# Editing a nanobody against aldoketomutase

The target is aldoketomutase from Mycobacteriales.

Target sequence: MTVQESGAPTLLSLTALRVADLERSAEFYTRGCGFAHDKDLDTPTFRASIVRAGAAGLELVVPTGIEGETPHEHGNMFVKIVLNTDDVRERMADACRHGGVEEAPATELEAYGMVIGTVRDPDGYLVEFVQRG

Starting nanobody sequence: QVQLQESGGGLVQPGGSLRLSCAASGYTSGPYNMNWVRQAPGEGREWVSGISWSSGYTYYADSVKGRFTIARDNVKNTLYLLMDSLKSDDTAVYYCARFDYDRSTRRVKEYWGQGTQVTVSS

Computed backbone of the complex, before any changes:
């Protein structure tokens, strides 16, 4: 991958996801998906764990107080998280070991030179693993 | 509502074999994995083996590879763990765990059995 450096480029840093159980989700993304733990936040209105795959990452958020008692509502607009990996089958096995559920098995898409499979994270977020070549 | 019941535990000598069973009942609207997880006295839970139910892909912890085999019987809706070459440090309560993606709530739900004791001692 070639990155063109400029003075102060805009980079995608974090996407925040509401989760039901911070420790469970952090385990899924770190031990299951290969993210690295960055830091934890504990504020008056939420707790969070930041986990990263390279420079970009996820902020896993548990709201607290009254907001924390509100049921999760996923809606239909957020479709999936896509992760590149060198070994889709191995990564999906780790994800399922650490709280995920396989939705679609690793499948070769020869027209695109890819292997793709999907896993639901503990809160039902869809994670797609992609291996090129 | 999914219900899980383990059986087949017992006392066995080192080098021996056991077959654990997990009978599953109940309905789910989406895909699921089934797992064996064990807990030795005074220890945390240790994942042992799992299977993605629809695809049949199996996976194992390094500590049990080559000795344990996970298998399913779709007709009986039963999960098995065939344990060979048992060692004293395999002594634990073995739990059947099922992680379902429930399409109605759009969440993964966990179901656990009550466990079955495996004791490996001379």
């Amino acid at each position: 991958m070639t990155v063109q450096e400029s003075g102060a480029p805009t980079l995608l840093s974090l996407t925040a996801l509401r989760v039901a159980d911070l420790e469970r989700s952090a385990e899924f993304y770190t031990r299951g998906c290969g993210f690295a733990h960055d830091k934890d936040l504990d504020t008056p209105t939420f707790r969070a764990s930041i986990v990263r795959a390279g420079a970009a990452g996820l902020e896993l958020v548990v709201p607290t107080g009254i907001e924390g008692e509100t049921p999760h509502e996923h809606g239909n607009m957020f479709v999936k998280i896509v992760l590149n990996t060198d070994d889709v089958r191995e990564r999906m096995a780790d994800a399922c070991r650490h709280g995920g559920v396989e939705e679609a098995p690793a499948t070769e898409l020869e027209a695109y030179g890819m292997v793709i499979g999907t896993v639901r994270d503990p809160d039902g977020y869809l994670v797609e693993f992609v291996q090129r070549g | 509502q999914v219900q899980l019941q383990e059986s087949g535990g017992g006392l066995v000598q080192p080098g021996g074999s056991l077959r654990l069973s997990c009978a599953a009942s109940g309905y789910t609207s989406g895909p699921y994995n089934m797992n064996w997880v064990r807990q030795a006295p005074g220890e945390g839970r240790e994942w042992v083996s799992g299977i993605s139910w629809s695809s049949g892909y199996t996976y194992y912890a390094d500590s049990v590879k080559g000795r344990f085999t996970i298998a399913r019987d779709n007709v009986k809706n039963t999960l098995y763990l065939l344990m060979d070459s048992l060692k004293s440090d395999d002594t634990a309560v073995y739990y059947c765990a099922r992680f379902d993606y429930d399409r109605s709530t759009r969440r993964v739900k966990e179901y656990w059995g009550q466990g079955t004791q495996v004791t490996v001692s001379s």

All structures and outcomes here are computed predictions, and real binding may differ.

## Glycine for Asn33, serine for Arg103

With glycine in place of the binder's Asn33 and serine in place of its Arg103, predicted affinity falls far below that of the parent sequence, the best design so far. In CDR1, Asn33 touches target Cys96 and Val101 and hydrogen-bonds to the backbone of Gly100 and Glu102. The candidate cannot be placed reliably on the target. Losing those bonds may outweigh any relief of repulsion between binder Arg103 and target Arg120.

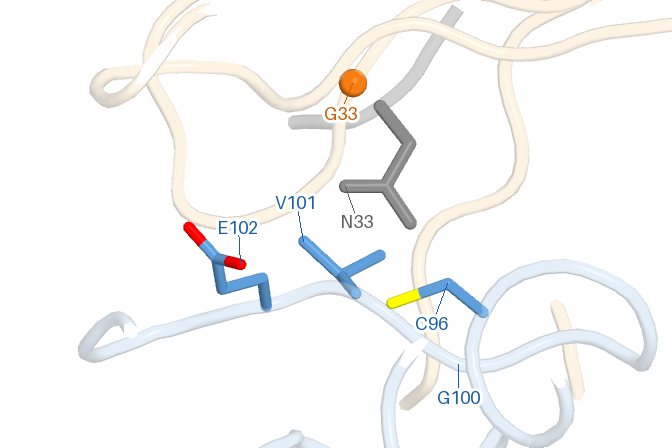
Glycine (orange) in place of Asn33 (gray), overlaid on the parent's pose, with target Cys96, Gly100, Val101 and Glu102 in blue. Each close-up shows one of several predicted models, with close polar atoms joined by dashes; only those that persist from model to model count as bonds in the text.

## Leucine for Arg107

With leucine in place of Arg107, the binder is expected to associate about as readily as the parent sequence, which is retained. This CDR3 position trades contact with target His72 for contact with Asp123, suggesting that its positive charge is dispensable.

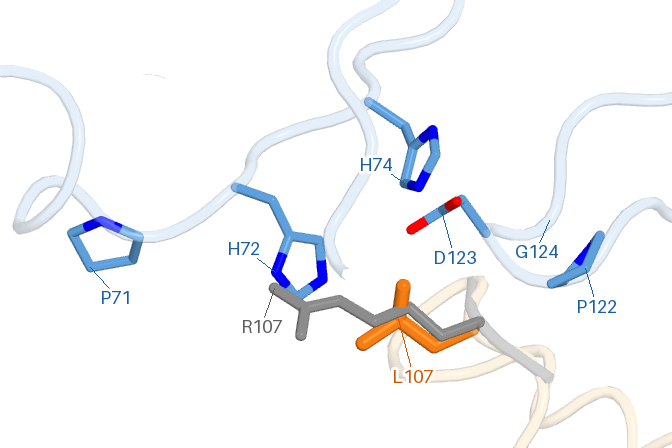
Leucine in place of Arg107, near target His72, His74 and Asp123.

## Tryptophan for Tyr59, serine for Asp100

Tryptophan in place of Tyr59 and serine in place of Asp100 make the predicted interaction stronger, and both are carried forward. Either ring at CDR2 position 59 rests on the target's helical Ala93 and Cys96, though the larger indole may cover them better. In CDR3, position 100 only grazes target Val101 before and after. Neither edit can be credited alone.

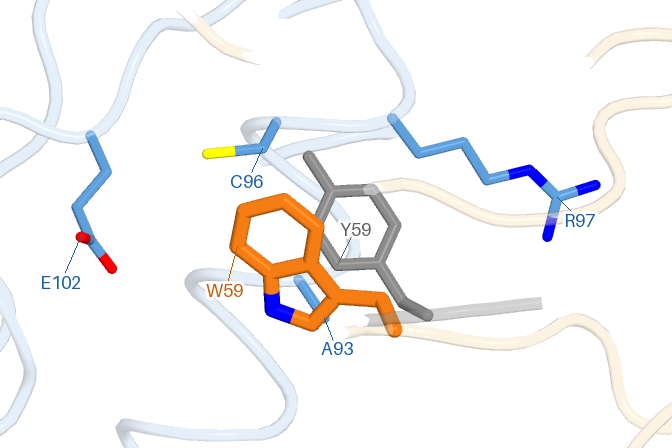
Tryptophan in place of Tyr59, near target Ala93, Cys96, Arg97 and Glu102.

## Proline for Phe99

The modelled affinity conferred by proline in place of Phe99 trails that of the new parent sequence. The CDR3 phenylalanine lies against target Gly99, whereas proline meets Val101, and binder Pro31 gains contact with target Glu103. Glycine leaves the backbone exposed, which probably suits a flat aromatic ring.

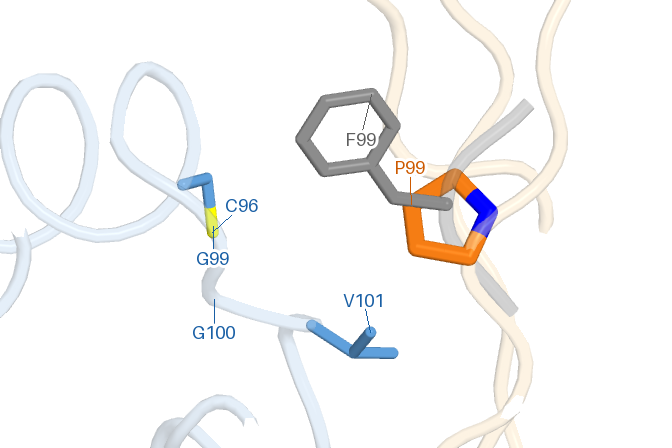
Proline in place of Phe99, near target Gly99, Gly100 and Val101.

## Arginine for Tyr101

The candidate with arginine in place of Tyr101 is predicted to associate far less readily than the parent sequence. The CDR3 tyrosine sits against target Arg120 and Gly124. No dependable arrangement emerges for the candidate, but a positive charge facing Arg120 is a plausible cause.

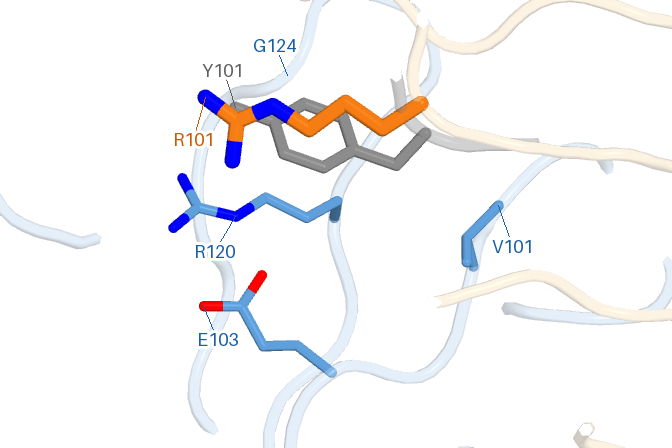
Arginine in place of Tyr101, with target Val101, Glu103, Arg120 and Gly124.

## Tyrosine for Glu110

Relative to the parent sequence, tyrosine in place of Glu110 strengthens the computed interaction, and the edit is kept. This CDR3 glutamate forms a salt bridge with target Arg24 in the starting design but hardly reaches it in the parent. Tyrosine lies against both Arg24 and target Gly99 and hydrogen-bonds to the latter's backbone. A ring with a polar tip apparently offers more than a marginal charge pair.

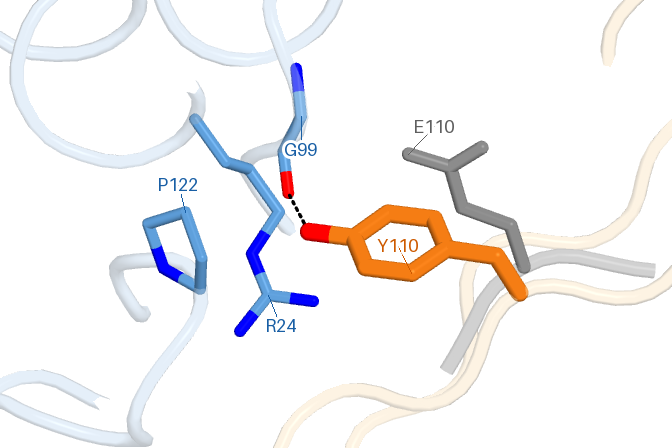
Tyrosine in place of Glu110, near target Arg24, Gly99 and Pro122.

## Valine for Asn33, aspartate for Tyr110

Valine in place of Asn33 and aspartate in place of Tyr110 confer a predicted affinity far below the parent's. Valine touches target Cys96 and Val101, but its side chain cannot hydrogen-bond to Gly100 as asparagine does. Aspartate gives up the tyrosine's contacts and finds no lasting partner. Both losses may matter, despite a new contact between binder Trp59 and target Glu102.

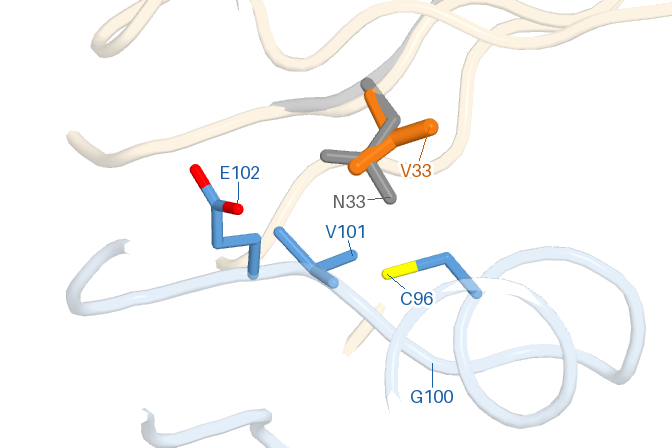
Valine in place of Asn33, near target Cys96, Gly100 and Val101.

## Arginine for Ser52, asparagine for Phe99

With arginine in place of Ser52 and asparagine in place of Phe99, the binder is expected to associate far less readily. In CDR2, Arg52 turns a hydrogen bond with target Glu102 into a salt bridge, while Asn99 bonds to the backbone of target Gly100. However, the ring on target Gly99 is gone, binder Ser55 leaves target Pro105, and binder Arg107 loses its bond to target His72. New polar contacts seem not to repay these losses.

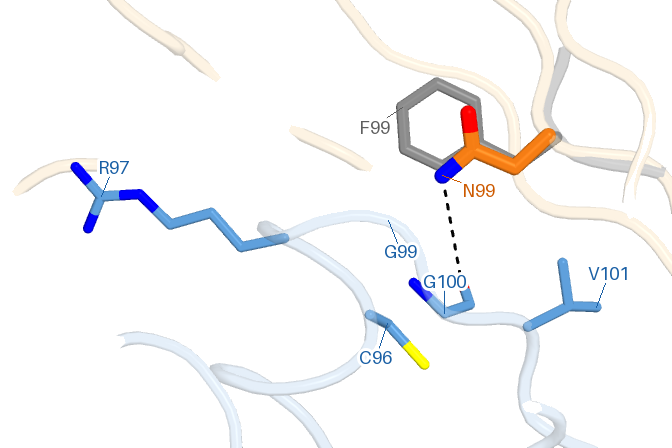
Asparagine in place of Phe99, near target Gly99, Gly100 and Val101.

## Valine for Asn33, glycine for Arg106

Valine in place of Asn33 and glycine in place of Arg106 make the modelled interaction much weaker than the parent's. In CDR3, Arg106 touches target His74 and hydrogen-bonds to the backbone of Gly75, so both edits replace residues that grip the target's main chain. That may explain the result, although the candidate's own placement is uncertain.

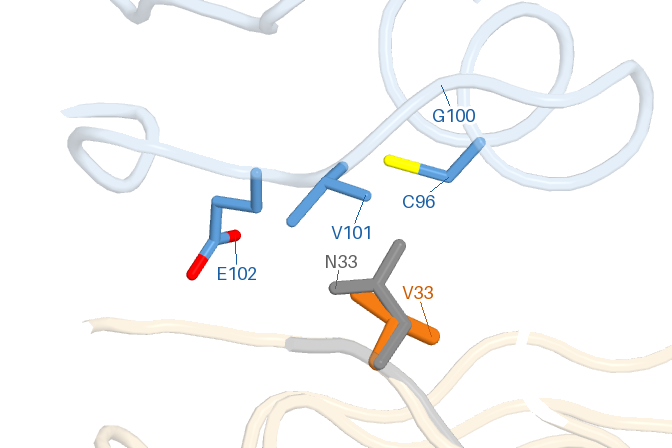
Valine in place of Asn33, overlaid on the parent's pose beside target Gly100 and Val101.

## Lysine for Pro31

The predicted affinity conferred by lysine in place of Pro31 trails the parent's by a wide margin. This CDR1 proline rests on target Val101, whereas lysine contacts Glu103 and bonds to its backbone. The nonpolar contact, or proline's stiffening of the loop, is probably worth more.

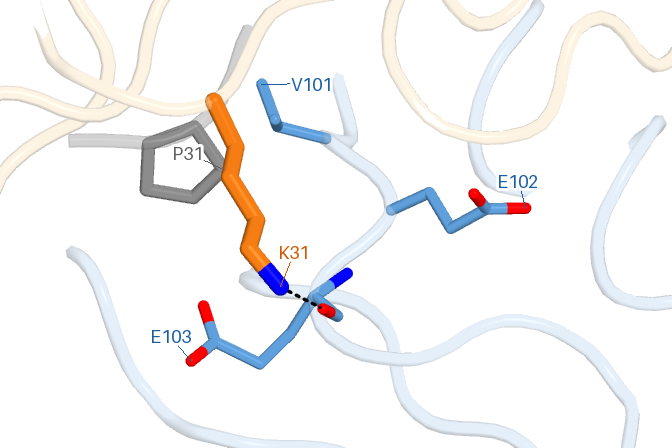
Lysine in place of Pro31, near target Val101, Glu102 and Glu103.

## Asparagine for Thr105, tyrosine for Val108

The candidate with asparagine in place of Thr105 and tyrosine in place of Val108 is predicted to associate much less readily. In the parent's CDR3, Thr105 merely brushes target His74, while Val108 nestles against target Val101 and Pro122 and shares a backbone hydrogen bond with the latter. Tyrosine may be too bulky here, but there is no reliable structure to confirm it.

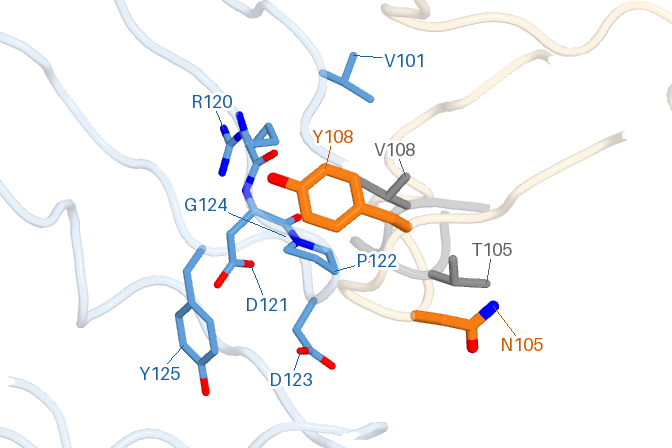
Tyrosine in place of Val108 and asparagine in place of Thr105, overlaid on the parent's pose near target Val101 and Pro122.

## Methionine for Val108

Methionine in place of Val108 makes the computed interaction neither clearly stronger nor weaker, so the parent sequence stays. Methionine keeps contact with target Val101 and Pro122 and extends to Asp121, Asp123 and Gly124. In exchange, the backbone bond to Pro122 disappears, binder Tyr101 leaves target Val101, and binder Arg106 releases target His74 and Gly75. Gains and losses appear to cancel.

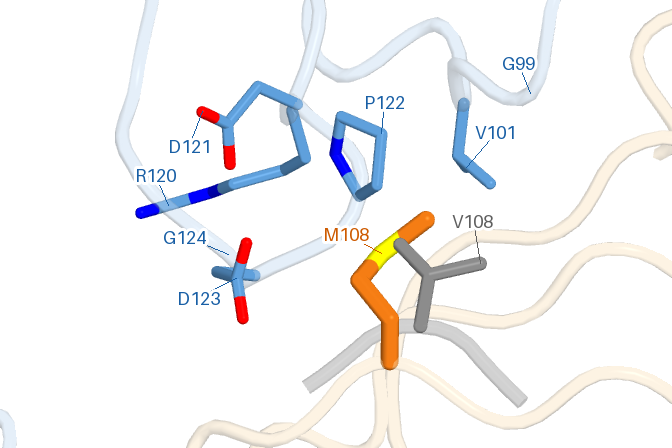
Methionine in place of Val108, near target Val101 and Asp121 through Gly124.

## Glutamine for Phe99, asparagine for Thr105

Glutamine in place of Phe99 and asparagine in place of Thr105 confer lower predicted affinity than the parent's. Position 99 exchanges target Gly99 for contact with Val101 and bonds to the backbone of Cys96 and Gly100, while Asn105 has no steady partner. Among other shifts, binder Tyr110 loses its contact with target Arg24 and its bond to Gly99, and binder Arg106 nears the like-charged target Arg120. Phenylalanine may help hold its neighbours in position.

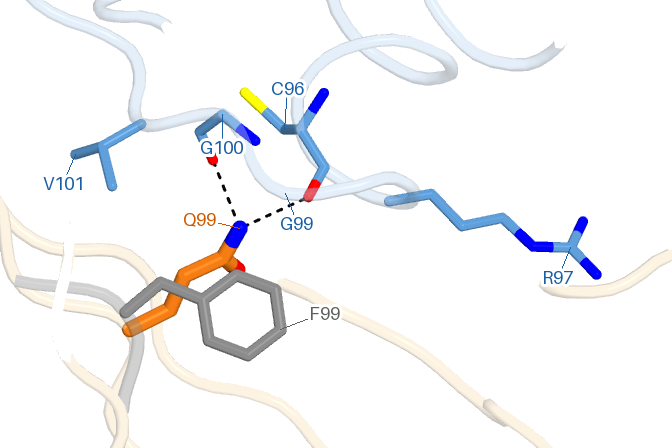
Glutamine in place of Phe99, near target Cys96, Gly99, Gly100 and Val101.

## Proline for Asn33, isoleucine for Phe99

With proline in place of Asn33 and isoleucine in place of Phe99, the binder is expected to associate far less readily. The edits remove the amide that bonds to target Gly100 and the ring that covers Gly99. No trustworthy complex results, perhaps because both holds on this target loop go together.

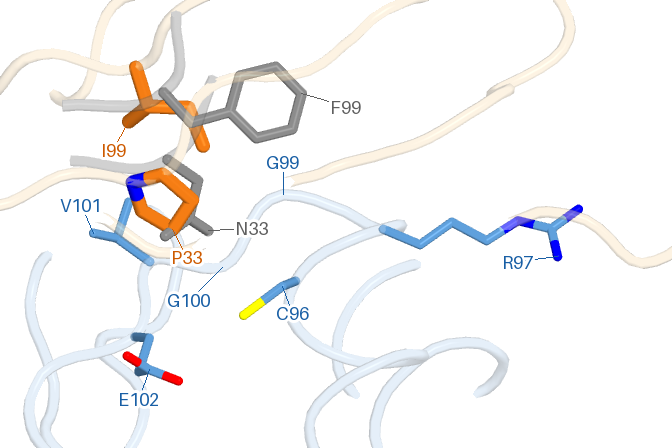
Proline in place of Asn33 and isoleucine in place of Phe99, overlaid on the parent's pose near target Gly99 through Glu102.

## Glycine for Pro31, lysine for Ser100

Relative to the parent sequence, glycine in place of Pro31 and lysine in place of Ser100 greatly weaken the predicted interaction. Glycine retains little of proline's contact with target Val101 and may loosen CDR1. Lysine, like serine, only skims Val101, so the contacts do not reveal its contribution.

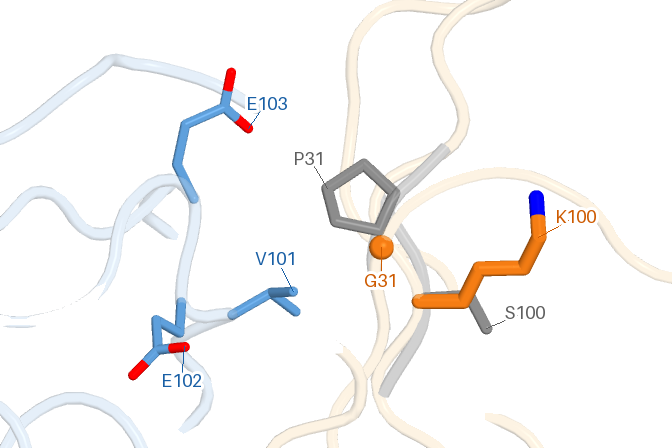
Glycine in place of Pro31 and lysine in place of Ser100, near target Val101 through Glu103.

## Phenylalanine for Trp59, alanine for Tyr101

The modelled affinity conferred by phenylalanine in place of Trp59 and alanine in place of Tyr101 falls far short of the parent's. Phe59 keeps target Ala93 but loses Cys96, and Ala101 keeps target Val101 and Arg120 but loses Gly124. Binder Tyr57 gains contact with target Arg89, and binder Arg106 bonds to target Gly124 while approaching the positive Arg120. The smaller side chains probably cover too little surface.

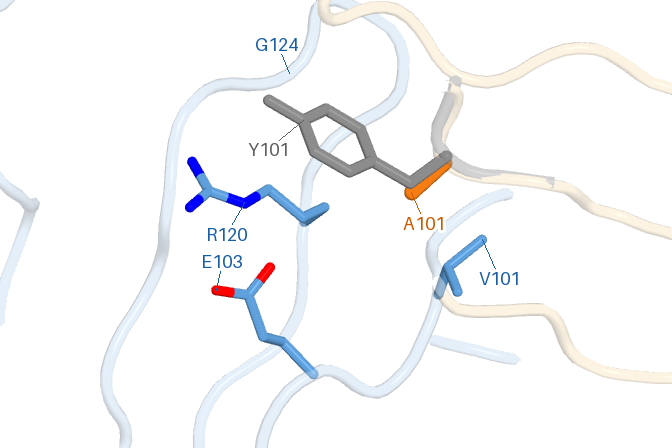
Alanine in place of Tyr101, near target Val101, Arg120 and Gly124.

## Alanine for Ser52, serine for Tyr57

The candidate with alanine in place of Ser52 and serine in place of Tyr57 is predicted to associate more readily than the parent sequence, and both edits are kept. Ala52 still touches target Glu102 but gives up its hydrogen bond. Ser57 now bonds to that glutamate, replacing a tyrosine that only brushes the target, and binder Arg107 gains contact with target Asp123. The two small CDR2 residues may fit better around Glu102, though their effects cannot be separated.

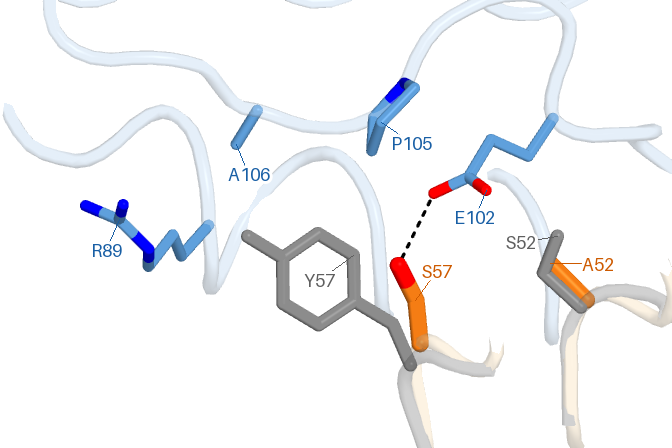
Serine in place of Tyr57 and alanine in place of Ser52, near target Arg89, Glu102 and Pro105.

## The resulting design

The best design carries Ala52, Ser57, Trp59, Ser100 and Tyr110. Its interface is modelled with confidence, and it is predicted to bind far better than the starting nanobody.

Final sequence: QVQLQESGGGLVQPGGSLRLSCAASGYTSGPYNMNWVRQAPGEGREWVSGIAWSSGSTWYADSVKGRFTIARDNVKNTLYLLMDSLKSDDTAVYYCARFSYDRSTRRVKYYWGQGTQVTVSS

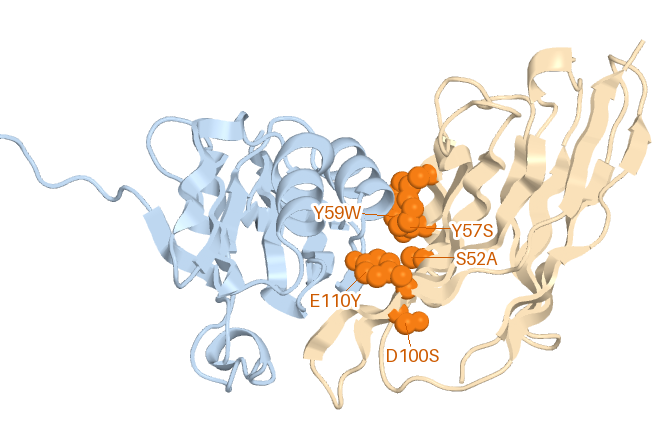
The final complex, with the target pale blue, the binder pale orange and the changed side chains as orange spheres.

## What this target wants from a binder

The predictions favor a close fit along target Gly99 to Glu102. On the binder, that means proline at 31, a backbone-binding asparagine at 33, phenylalanine at 99 and tyrosine at 110. They also favor Tyr101 against target Arg120 and Gly124 and, on the evidence of paired edits, a large ring at 59 on the target helix, small residues at 52 and 57 that keep a hydrogen bond to target Glu102, and retaining Arg106.

Binder position 107 tolerates leucine, and 108 accepts valine or methionine. The predictions discourage arginine at 101, lysine at 31, combinations that remove Asn33, and possibly a bulky ring at 108. They also caution against trading snug ring contacts at 31 or 99 for additional hydrogen bonds.